# Side-chain replacements in a minibinder against a Leifsonia MEKHLA protein

The target is a MEKHLA domain-containing protein from Leifsonia shinshuensis, or possibly one domain of it: MQATAADEQFLSQLVSSYETFTGGRFPIDGHGAVPLGRALQEAPFGLFAHNADADPLFVFANNAAAAEFGYQPAEMIGMPSRLSAAPGIDQEERSRLFRALDEAGYFAGYQGRRVRKDGSVFWIADVTIWNIEDTGHRRIGQGALIRSFIDPLRRSGRSTYGAAQLAHSQVIPMAGV

The starting design is a 69-residue helical minibinder: MKELTKEEREKLKEEFFKQAREIMEKAPKEESEDEIMEKIMKLISSNKDYSPYLIEFLQEYLEEIREKR

Structure prediction before any mutation:
């Protein structure tokens, strides 16, 4: 569970790979006074990364993402990333994601069902997924930047999705501007 | 930065609310909330140029119908 936390070099490669593949700037306020790891940990968007193992393990989870999934960030380190995915995956959406990652190195606008620590289901949306490469262009992992967390309205006669939204103040749907 | 005008955004929002409402109204009784939400998310994904706006509108829609009318 504790073997594989991302170091600052990995996080630098996460950021540079994002910019290389997407052609855009990584969306953090670049203040040189704060170490990169802290800036990413405290960013207002969700951020995950996993390694390139055959059964990938999370190596980074920032505060916003971990809170929405119902974990402390440290709990997610070393966890297989497949455990956060809900069953019943849309096969066509999965195929499009894999093609984009293979052909372009990234996919923007991903959305999907995810499972919290307590087993409840919610949605992530406006997600950019990209391959993380080292300086030799070998894939060392994969990153996900999550701009929206959506907990659907329950049809029990009263809305309950407000109660299922942990860290509401930390989740900001991102719009252009 | 180039964005939709206020009028264009409002029109897009109203069209999205109409379609989302129709999906929820026409959902079979046996359909789970997850299945209904999957249909709405597919509606959003078909408009990739406007997806960030539609996601914001969806969250606004869900908030409006959450407790009271």
């Amino acid at each position: 569970m504790q073997a594989t936390a991302a170091d600052e070099q990995f996080l630098s490669q996460l950021v540079s790979s994002y910019e290389t593949f997407t052609g855009g700037r990584f969306p953090i306020d670049g203040h040189g006074a704060v170490p990169l790891g802290r800036a990413l940990q405290e960013a207002p968007f969700g951020l995950f990364a996993h390694n390139a193992d055959a059964d990938p393990l999370f190596v980074f989870a920032n505060n916003a993402a971990a809170a929405e999934f119902g974990y402390q960030p440290a709990e997610m380190i070393g966890m297989p990333s497949r455990l956060s995915a809900a069953p019943g995956i849309d096969q066509e959406e999965r195929s499009r994601l894999f093609r984009a990652l293979d052909e372009a190195g990234y996919f923007a606008g991903y959305q999907g069902r995810r499972v919290r620590k307590d087993g409840s289901v919610f949605w992530i949306a406006d997600v950019t997924i990209w391959n993380i490469e080292d300086t030799g262009h070998r894939r060392i992992g994969q990153g996900a930047l999550i701009r929206s967390f959506i907990d659907p309205l329950r049809r029990s006669g009263r809305s309950t999705y407000g109660a299922a939204q942990l860290a509401h103040s930390q989740v900001i749907p991102m719009a252009g501007v | 930065m180039k964005e939709l005008t206020k009028e264009e955004r409002e029109k897009l929002k109203e069209e999205f609310f109409k379609q989302a409402r129709e999906i929820m109204e026409k959902a079979p009784k046996e359909e789970s909330e997850d299945e209904i939400m999957e249909k709405i998310m597919k509606l959003i994904s078909s408009n990739k140029d406007y997806s960030p706006y539609l996601i914001e509108f969806l969250q606004e829609y869900l908030e409006e119908i959450r407790e009271k009318r």

The binder's second and third helices face target strands bearing Gln111, Arg113, Trp123, Ala125 and Ile150, and the neighboring loop that includes Pro152 and Leu153. Every structure and binding outcome here is a computer prediction, with nothing measured.

Each candidate is made from, and compared with, the best design so far, called the parent sequence. Replacements are always in the binder.

## 1. Met41Ala

Met41, in helix 2, rests against the target's Gln111, Trp123 and Ile150, and its backbone hydrogen-bonds to Gln111. With alanine here, the candidate is predicted to bind far more weakly. No reliable binding arrangement emerges, probably because a methyl group cannot fill the space methionine occupied.

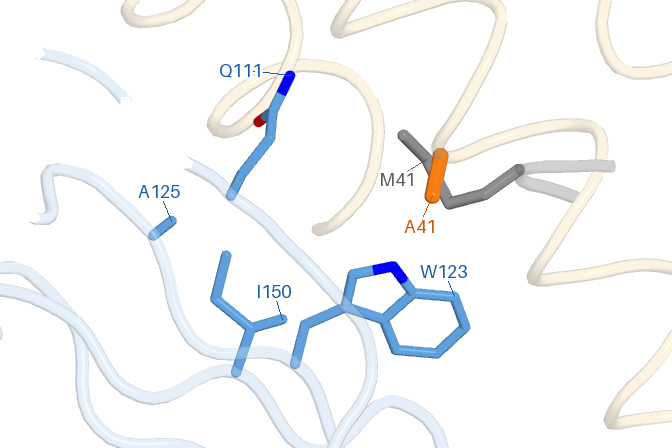
Met41Ala beside target Gln111, Trp123 and Ile150, with the old side chain gray, the new one orange and target residues blue. The close-ups each come from a single predicted structure, whose polar contacts are dashed; only those that persist from model to model count as bonds in the text.

## 2. Asp34Lys

Asp34, also in helix 2, forms a salt bridge with target Arg113. Lysine is predicted to destabilize the complex severely. The binder's placement becomes uncertain, plausibly because an attractive charge pair turns repulsive.

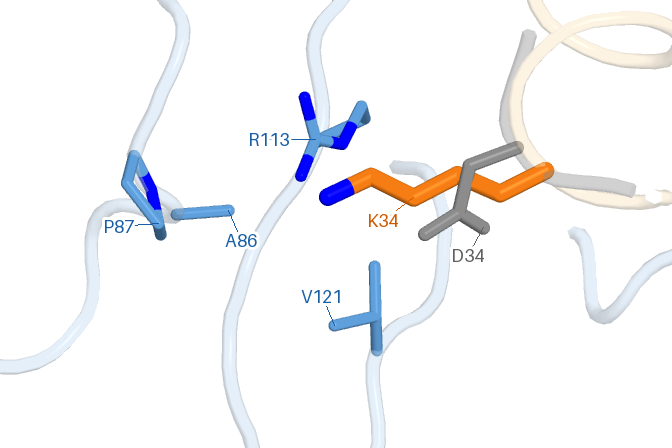
Asp34Lys overlaid on the parent's pose, near target Arg113 and Val121.

## 3. Met41Phe

Phenylalanine takes over the spot where methionine meets target Gln111, Trp123 and Ile150. The modelled interaction gets much weaker, and no dependable pose remains. Hydrophobic character alone seems insufficient, as a rigid ring may not fit where a flexible chain does.

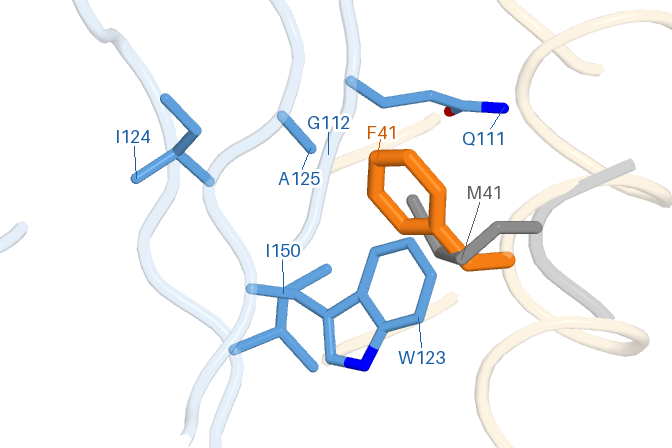
Met41Phe overlaid on the parent's pose, among target Gln111, Trp123 and Ile150.

## 4. Met24Val

Met24, in helix 1, has no consistent contact with the target. The valine candidate is a far better predicted binder and becomes the parent sequence.

Val24 only grazes target Leu153, but the binder repositions: its Leu62 now lies against Leu153, while its Lys42 loses a salt bridge to target Asp90. The benefit may be indirect, with the smaller side chain changing how the helices settle.

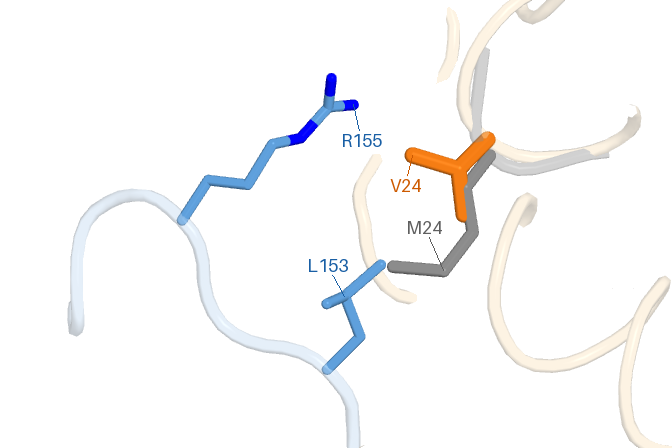
Met24Val near target Leu153 and Arg155.

## 5. Val24Met and Met41Leu

Val24, at the edge of target Leu153, reverts to methionine, while leucine replaces the Met41 nestled against target Gln111, Trp123 and Ile150. Together they are expected to hurt badly, leaving no credible pose. The reversion undoes a large predicted gain, so leucine's own effect is unknown.

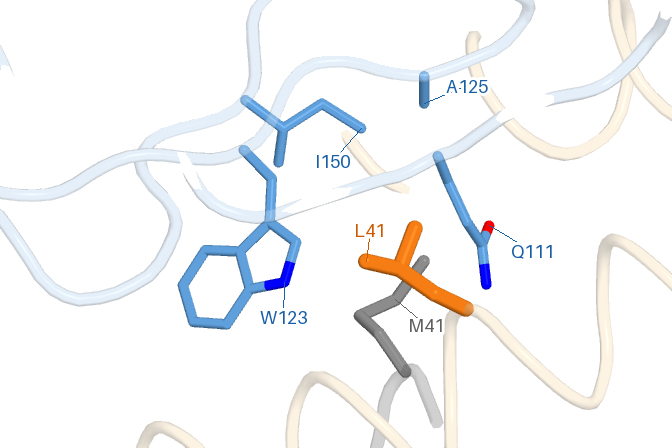
Met41Leu beside target Gln111, Trp123 and Ile150.

## 6. Glu38Ala and Ile65Leu

Glu38, in helix 2, leans on target Trp123 and sits near the like-charged Asp90. Ile65, in helix 3, contacts target Leu153. This candidate is predicted to bind much more weakly.

In a shifted pose, Ala38 meets target Ile89 and Trp123, and Leu65 leaves Leu153 to brush Leu166. Binder Glu33 picks up target Tyr161, and binder Lys42 pairs with target Glu92. Lost packing on Leu153 may matter, but the two replacements cannot be separated.

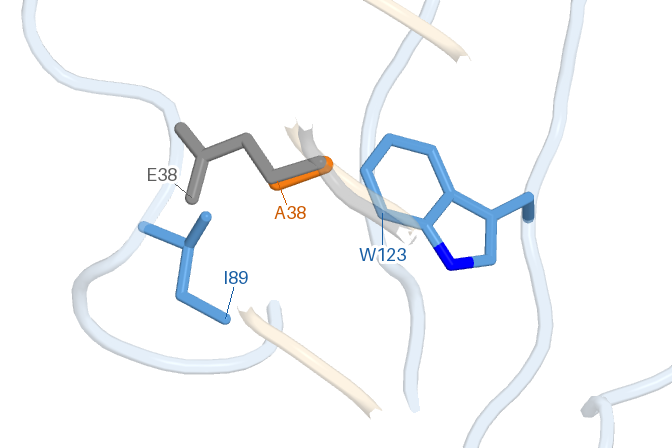
Glu38Ala near target Ile89 and Trp123, with the old binder overlaid on the new pose.

## 7. Glu38Met and Met41Asn

Both original residues touch target Trp123, with Glu38 also near Asp90 and Met41 reaching Gln111 and Ile150. The pair is predicted to destabilize the complex greatly. No trustworthy pose results. A short polar group at position 41 could suit this greasy patch poorly, though either change might contribute.

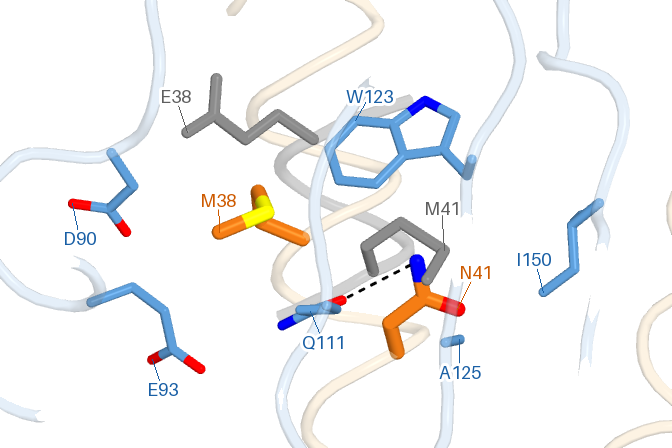
Glu38Met and Met41Asn near target Asp90, Gln111, Trp123 and Ile150.

## 8. Glu33Asp

Glu33, in helix 2, lies along target Arg154 and Arg155, salt-bridges to Arg155 and hydrogen-bonds to the backbone of Arg155 and Ser156. With aspartate the binder is predicted to bind more tightly, and this becomes the parent sequence.

Asp33 keeps its salt bridge, hydrogen bond and packing with Arg155. As the pose adjusts, binder Glu31 gains a hydrogen bond from its backbone to Arg155, and binder Met37 reaches target Leu153. The shorter acid may draw the loop closer.

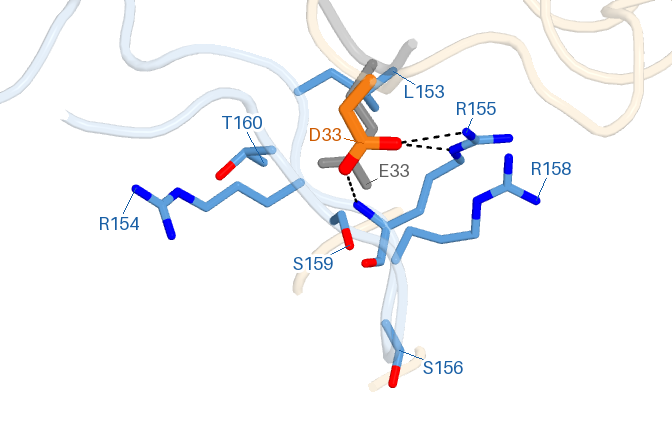
Glu33Asp alongside target Arg154, Arg155 and Ser156.

## 9. Met41Asn

Asparagine alone now replaces the methionine lying against target Gln111, Trp123 and Ile150. The result is a far poorer predicted binder, without a settled pose. Alanine and phenylalanine fared similarly, suggesting that the position needs length, flexibility and nonpolar character together.

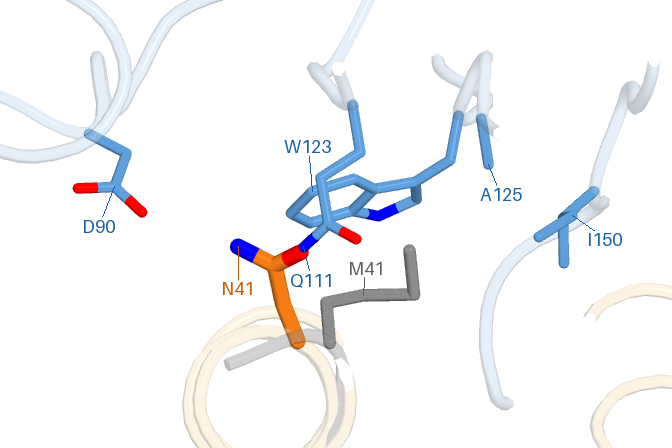
Met41Asn overlaid on the parent's pose, near target Gln111, Trp123 and Ile150.

## 10. Glu31Leu and Pro52Ile

Glu31, in a binder loop, hydrogen-bonds through its backbone to target Arg155. Pro52, early in helix 3, just brushes target Asp126. The modelled interaction becomes much weaker, and the binder has no clear placement. These contacts explain little, although losing proline could disturb the start of the helix.

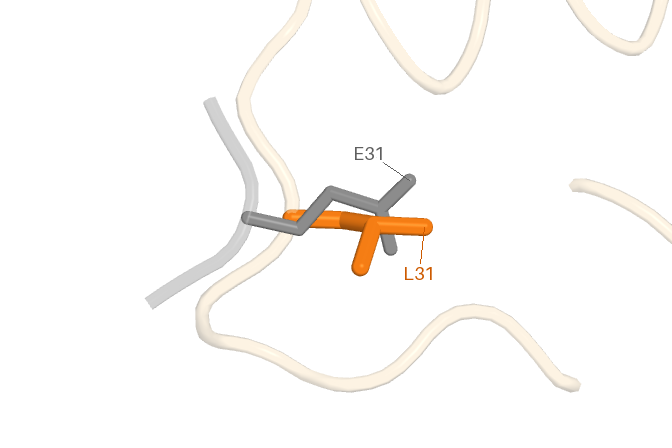
Glu31Leu, with no target residue close enough to be drawn.

## 11. Asp34Ser and Glu38Arg

In the current parent sequence, Asp34 only skims target Arg113, while Glu38 supplies the salt bridge to it and rests on target Trp123. Replacing both is expected to hurt greatly. No convincing pose survives, possibly because two acids vanish and a positive charge arrives beside Arg113.

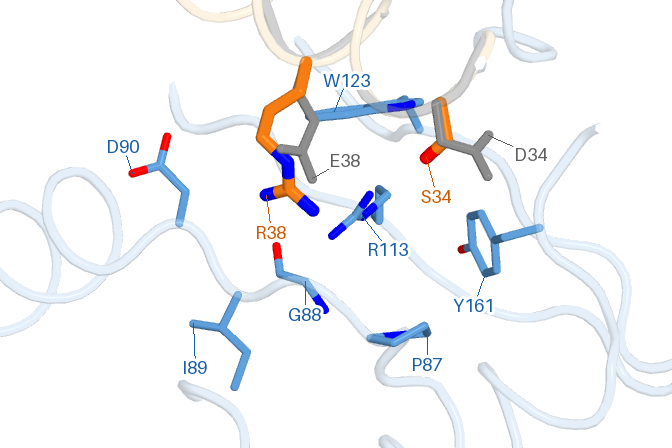
Asp34Ser and Glu38Arg overlaid on the parent's pose, near target Asp90, Arg113 and Trp123.

## 12. Glu38Asp and Ile55Met

Glu38 engages target Arg113 and Trp123, and Ile55, in helix 3, sits against target Ala125 and Asp126. The candidate is predicted to bind far more weakly.

Asp38 retains the salt bridge and hydrogen-bonds to Trp123, while Met55 touches target Ala125, Ser148 and Ile150. However, the binder moves, losing its Glu31 bond to target Arg155 and its Gln59 packing on Ile150. Keeping the charge appears insufficient, though neither replacement can be singled out.

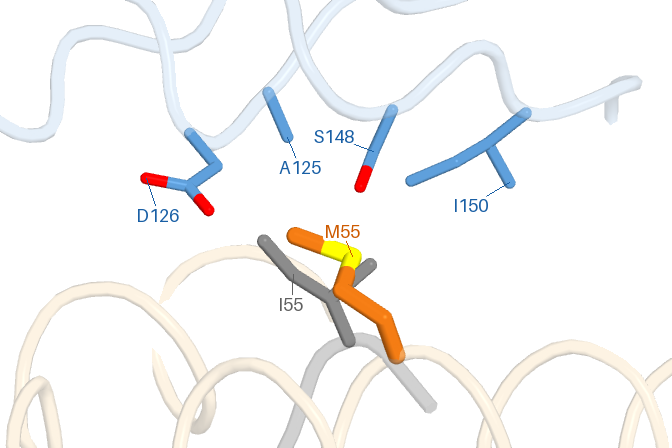
Ile55Met among target Ala125, Asp126, Ser148 and Ile150.

## 13. Ser51Tyr and Arg69Gln

Ser51, in helix 3, has no lasting target contact, and the C-terminal Arg69 hardly reaches target Ser156. These replacements are predicted to stabilize the complex, and both enter the parent sequence.

Tyr51 lies against target Gly109 and Asp126, hydrogen-bonding to Gln111 and the Asp126 backbone. Gln69 rests along target Arg155 and Ser156, bonding to Ser156 and to the backbone of Arg154 and Ser156. The pose shifts, costing the binder's Glu31, Met41 and Ser45 their contacts with target Arg155, Ile150 and Gln111, respectively. Tyrosine's reach and a neutral amide beside an arginine-rich loop could each help, but their shares are unknown.

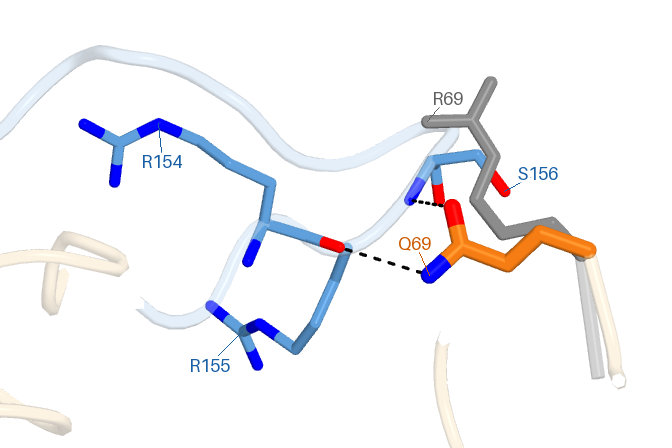
Arg69Gln beside target Arg154, Arg155 and Ser156.

## 14. Ser45Arg and Lys48Arg

Ser45, in helix 2, lightly touches target Gln111, and Lys48, in the following loop, has no regular partner. With both arginines, the modelled interaction weakens sharply and no reliable pose is found. Crowding or repulsion from target Arg96 is conceivable, but the old contacts don't establish a cause.

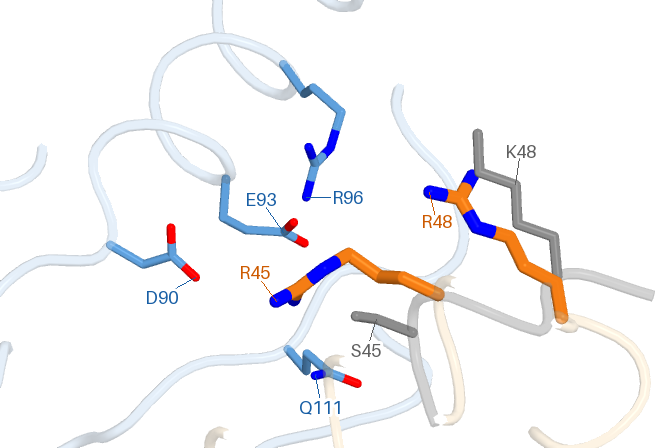
Ser45Arg and Lys48Arg overlaid on the parent's pose, near target Arg96 and Gln111.

## 15. Pro52Arg

Pro52 makes only glancing contact with target Asp126. Arginine here gives a much poorer predicted binder, with no well-defined pose despite the nearby acid. Since the candidate containing Pro52Ile also suffered, proline may matter for the shape of helix 3.

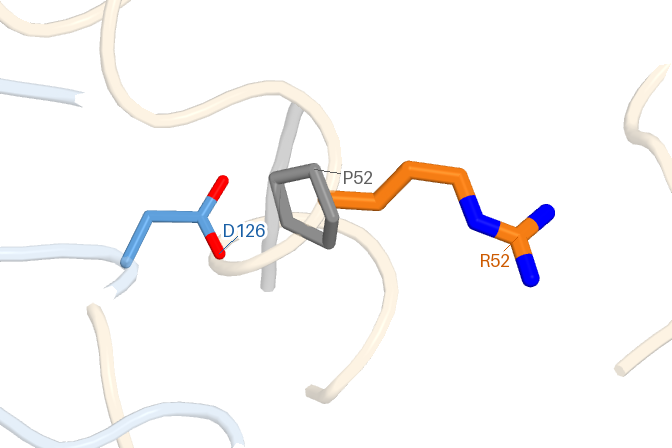
Pro52Arg overlaid on the parent's pose, near target Asp126.

## 16. Gln59Lys

Gln59, in helix 3, rests on target Ile150 and hydrogen-bonds to the Phe149 backbone. Lysine leaves predicted binding essentially unchanged, and the parent sequence stays.

Lys59 still contacts Ile150 but now touches and hydrogen-bonds to target Ser148, apparently an even trade. Elsewhere, binder Glu38 escapes the like charge of target Asp90, while binder Lys48 approaches that of target Arg96.

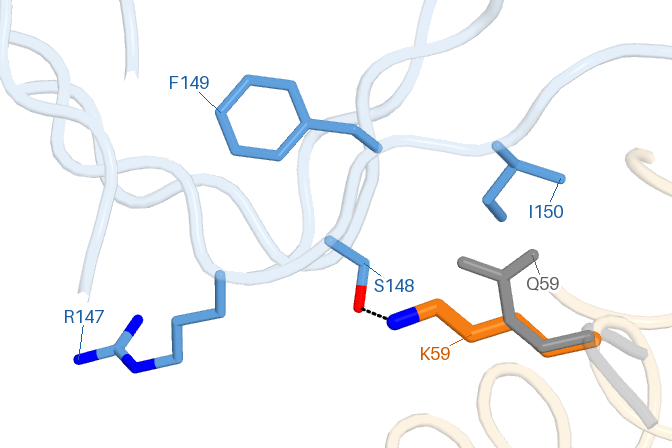
Gln59Lys near target Ser148, Phe149 and Ile150.

## What this target wants

The best design is candidate 13, which carries Met24Val, Glu33Asp, Ser51Tyr and Arg69Gln and is a far better predicted binder than the start: MKELTKEEREKLKEEFFKQAREIVEKAPKEESDDEIMEKIMKLISSNKDYYPYLIEFLQEYLEEIREKQ

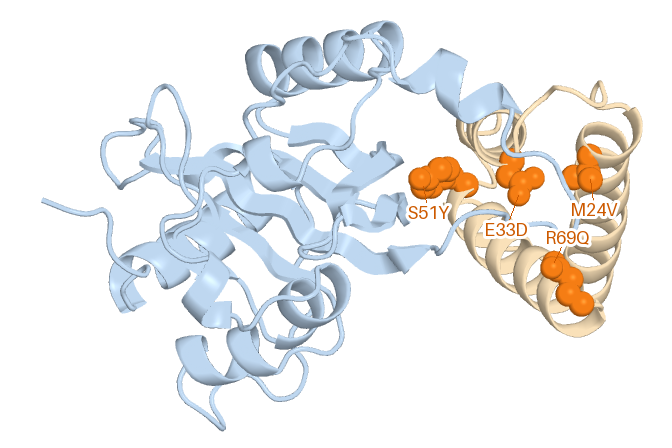
The final complex, with the target pale blue, the binder pale orange and side chains that differ from the start as orange spheres.

The predictions favor a nonpolar center, with binder Met41 and Met37 against target Trp123, Ile55 and Leu58 against Ile150, and Ile36, Leu62 and Ile65 around Leu153. Of these, only Met41 was replaced on its own. Behind them, valine is preferred to methionine at binder position 24.

Around that center, the predictions favor acids facing the target's arginines: binder Asp33 with Arg155, Asp34 with Arg154 and Glu38 with Arg113. Binder Tyr51 and Gln69, favored as a pair, add hydrogen bonds at the edges, and position 59 accepts glutamine or lysine.

The changes expected to hurt are small, polar or aromatic residues at binder position 41, lysine at 34 and arginine in place of Pro52. Replacing Glu38 or adding arginines at 45 and 48 also looks risky, although those were tested only in combinations.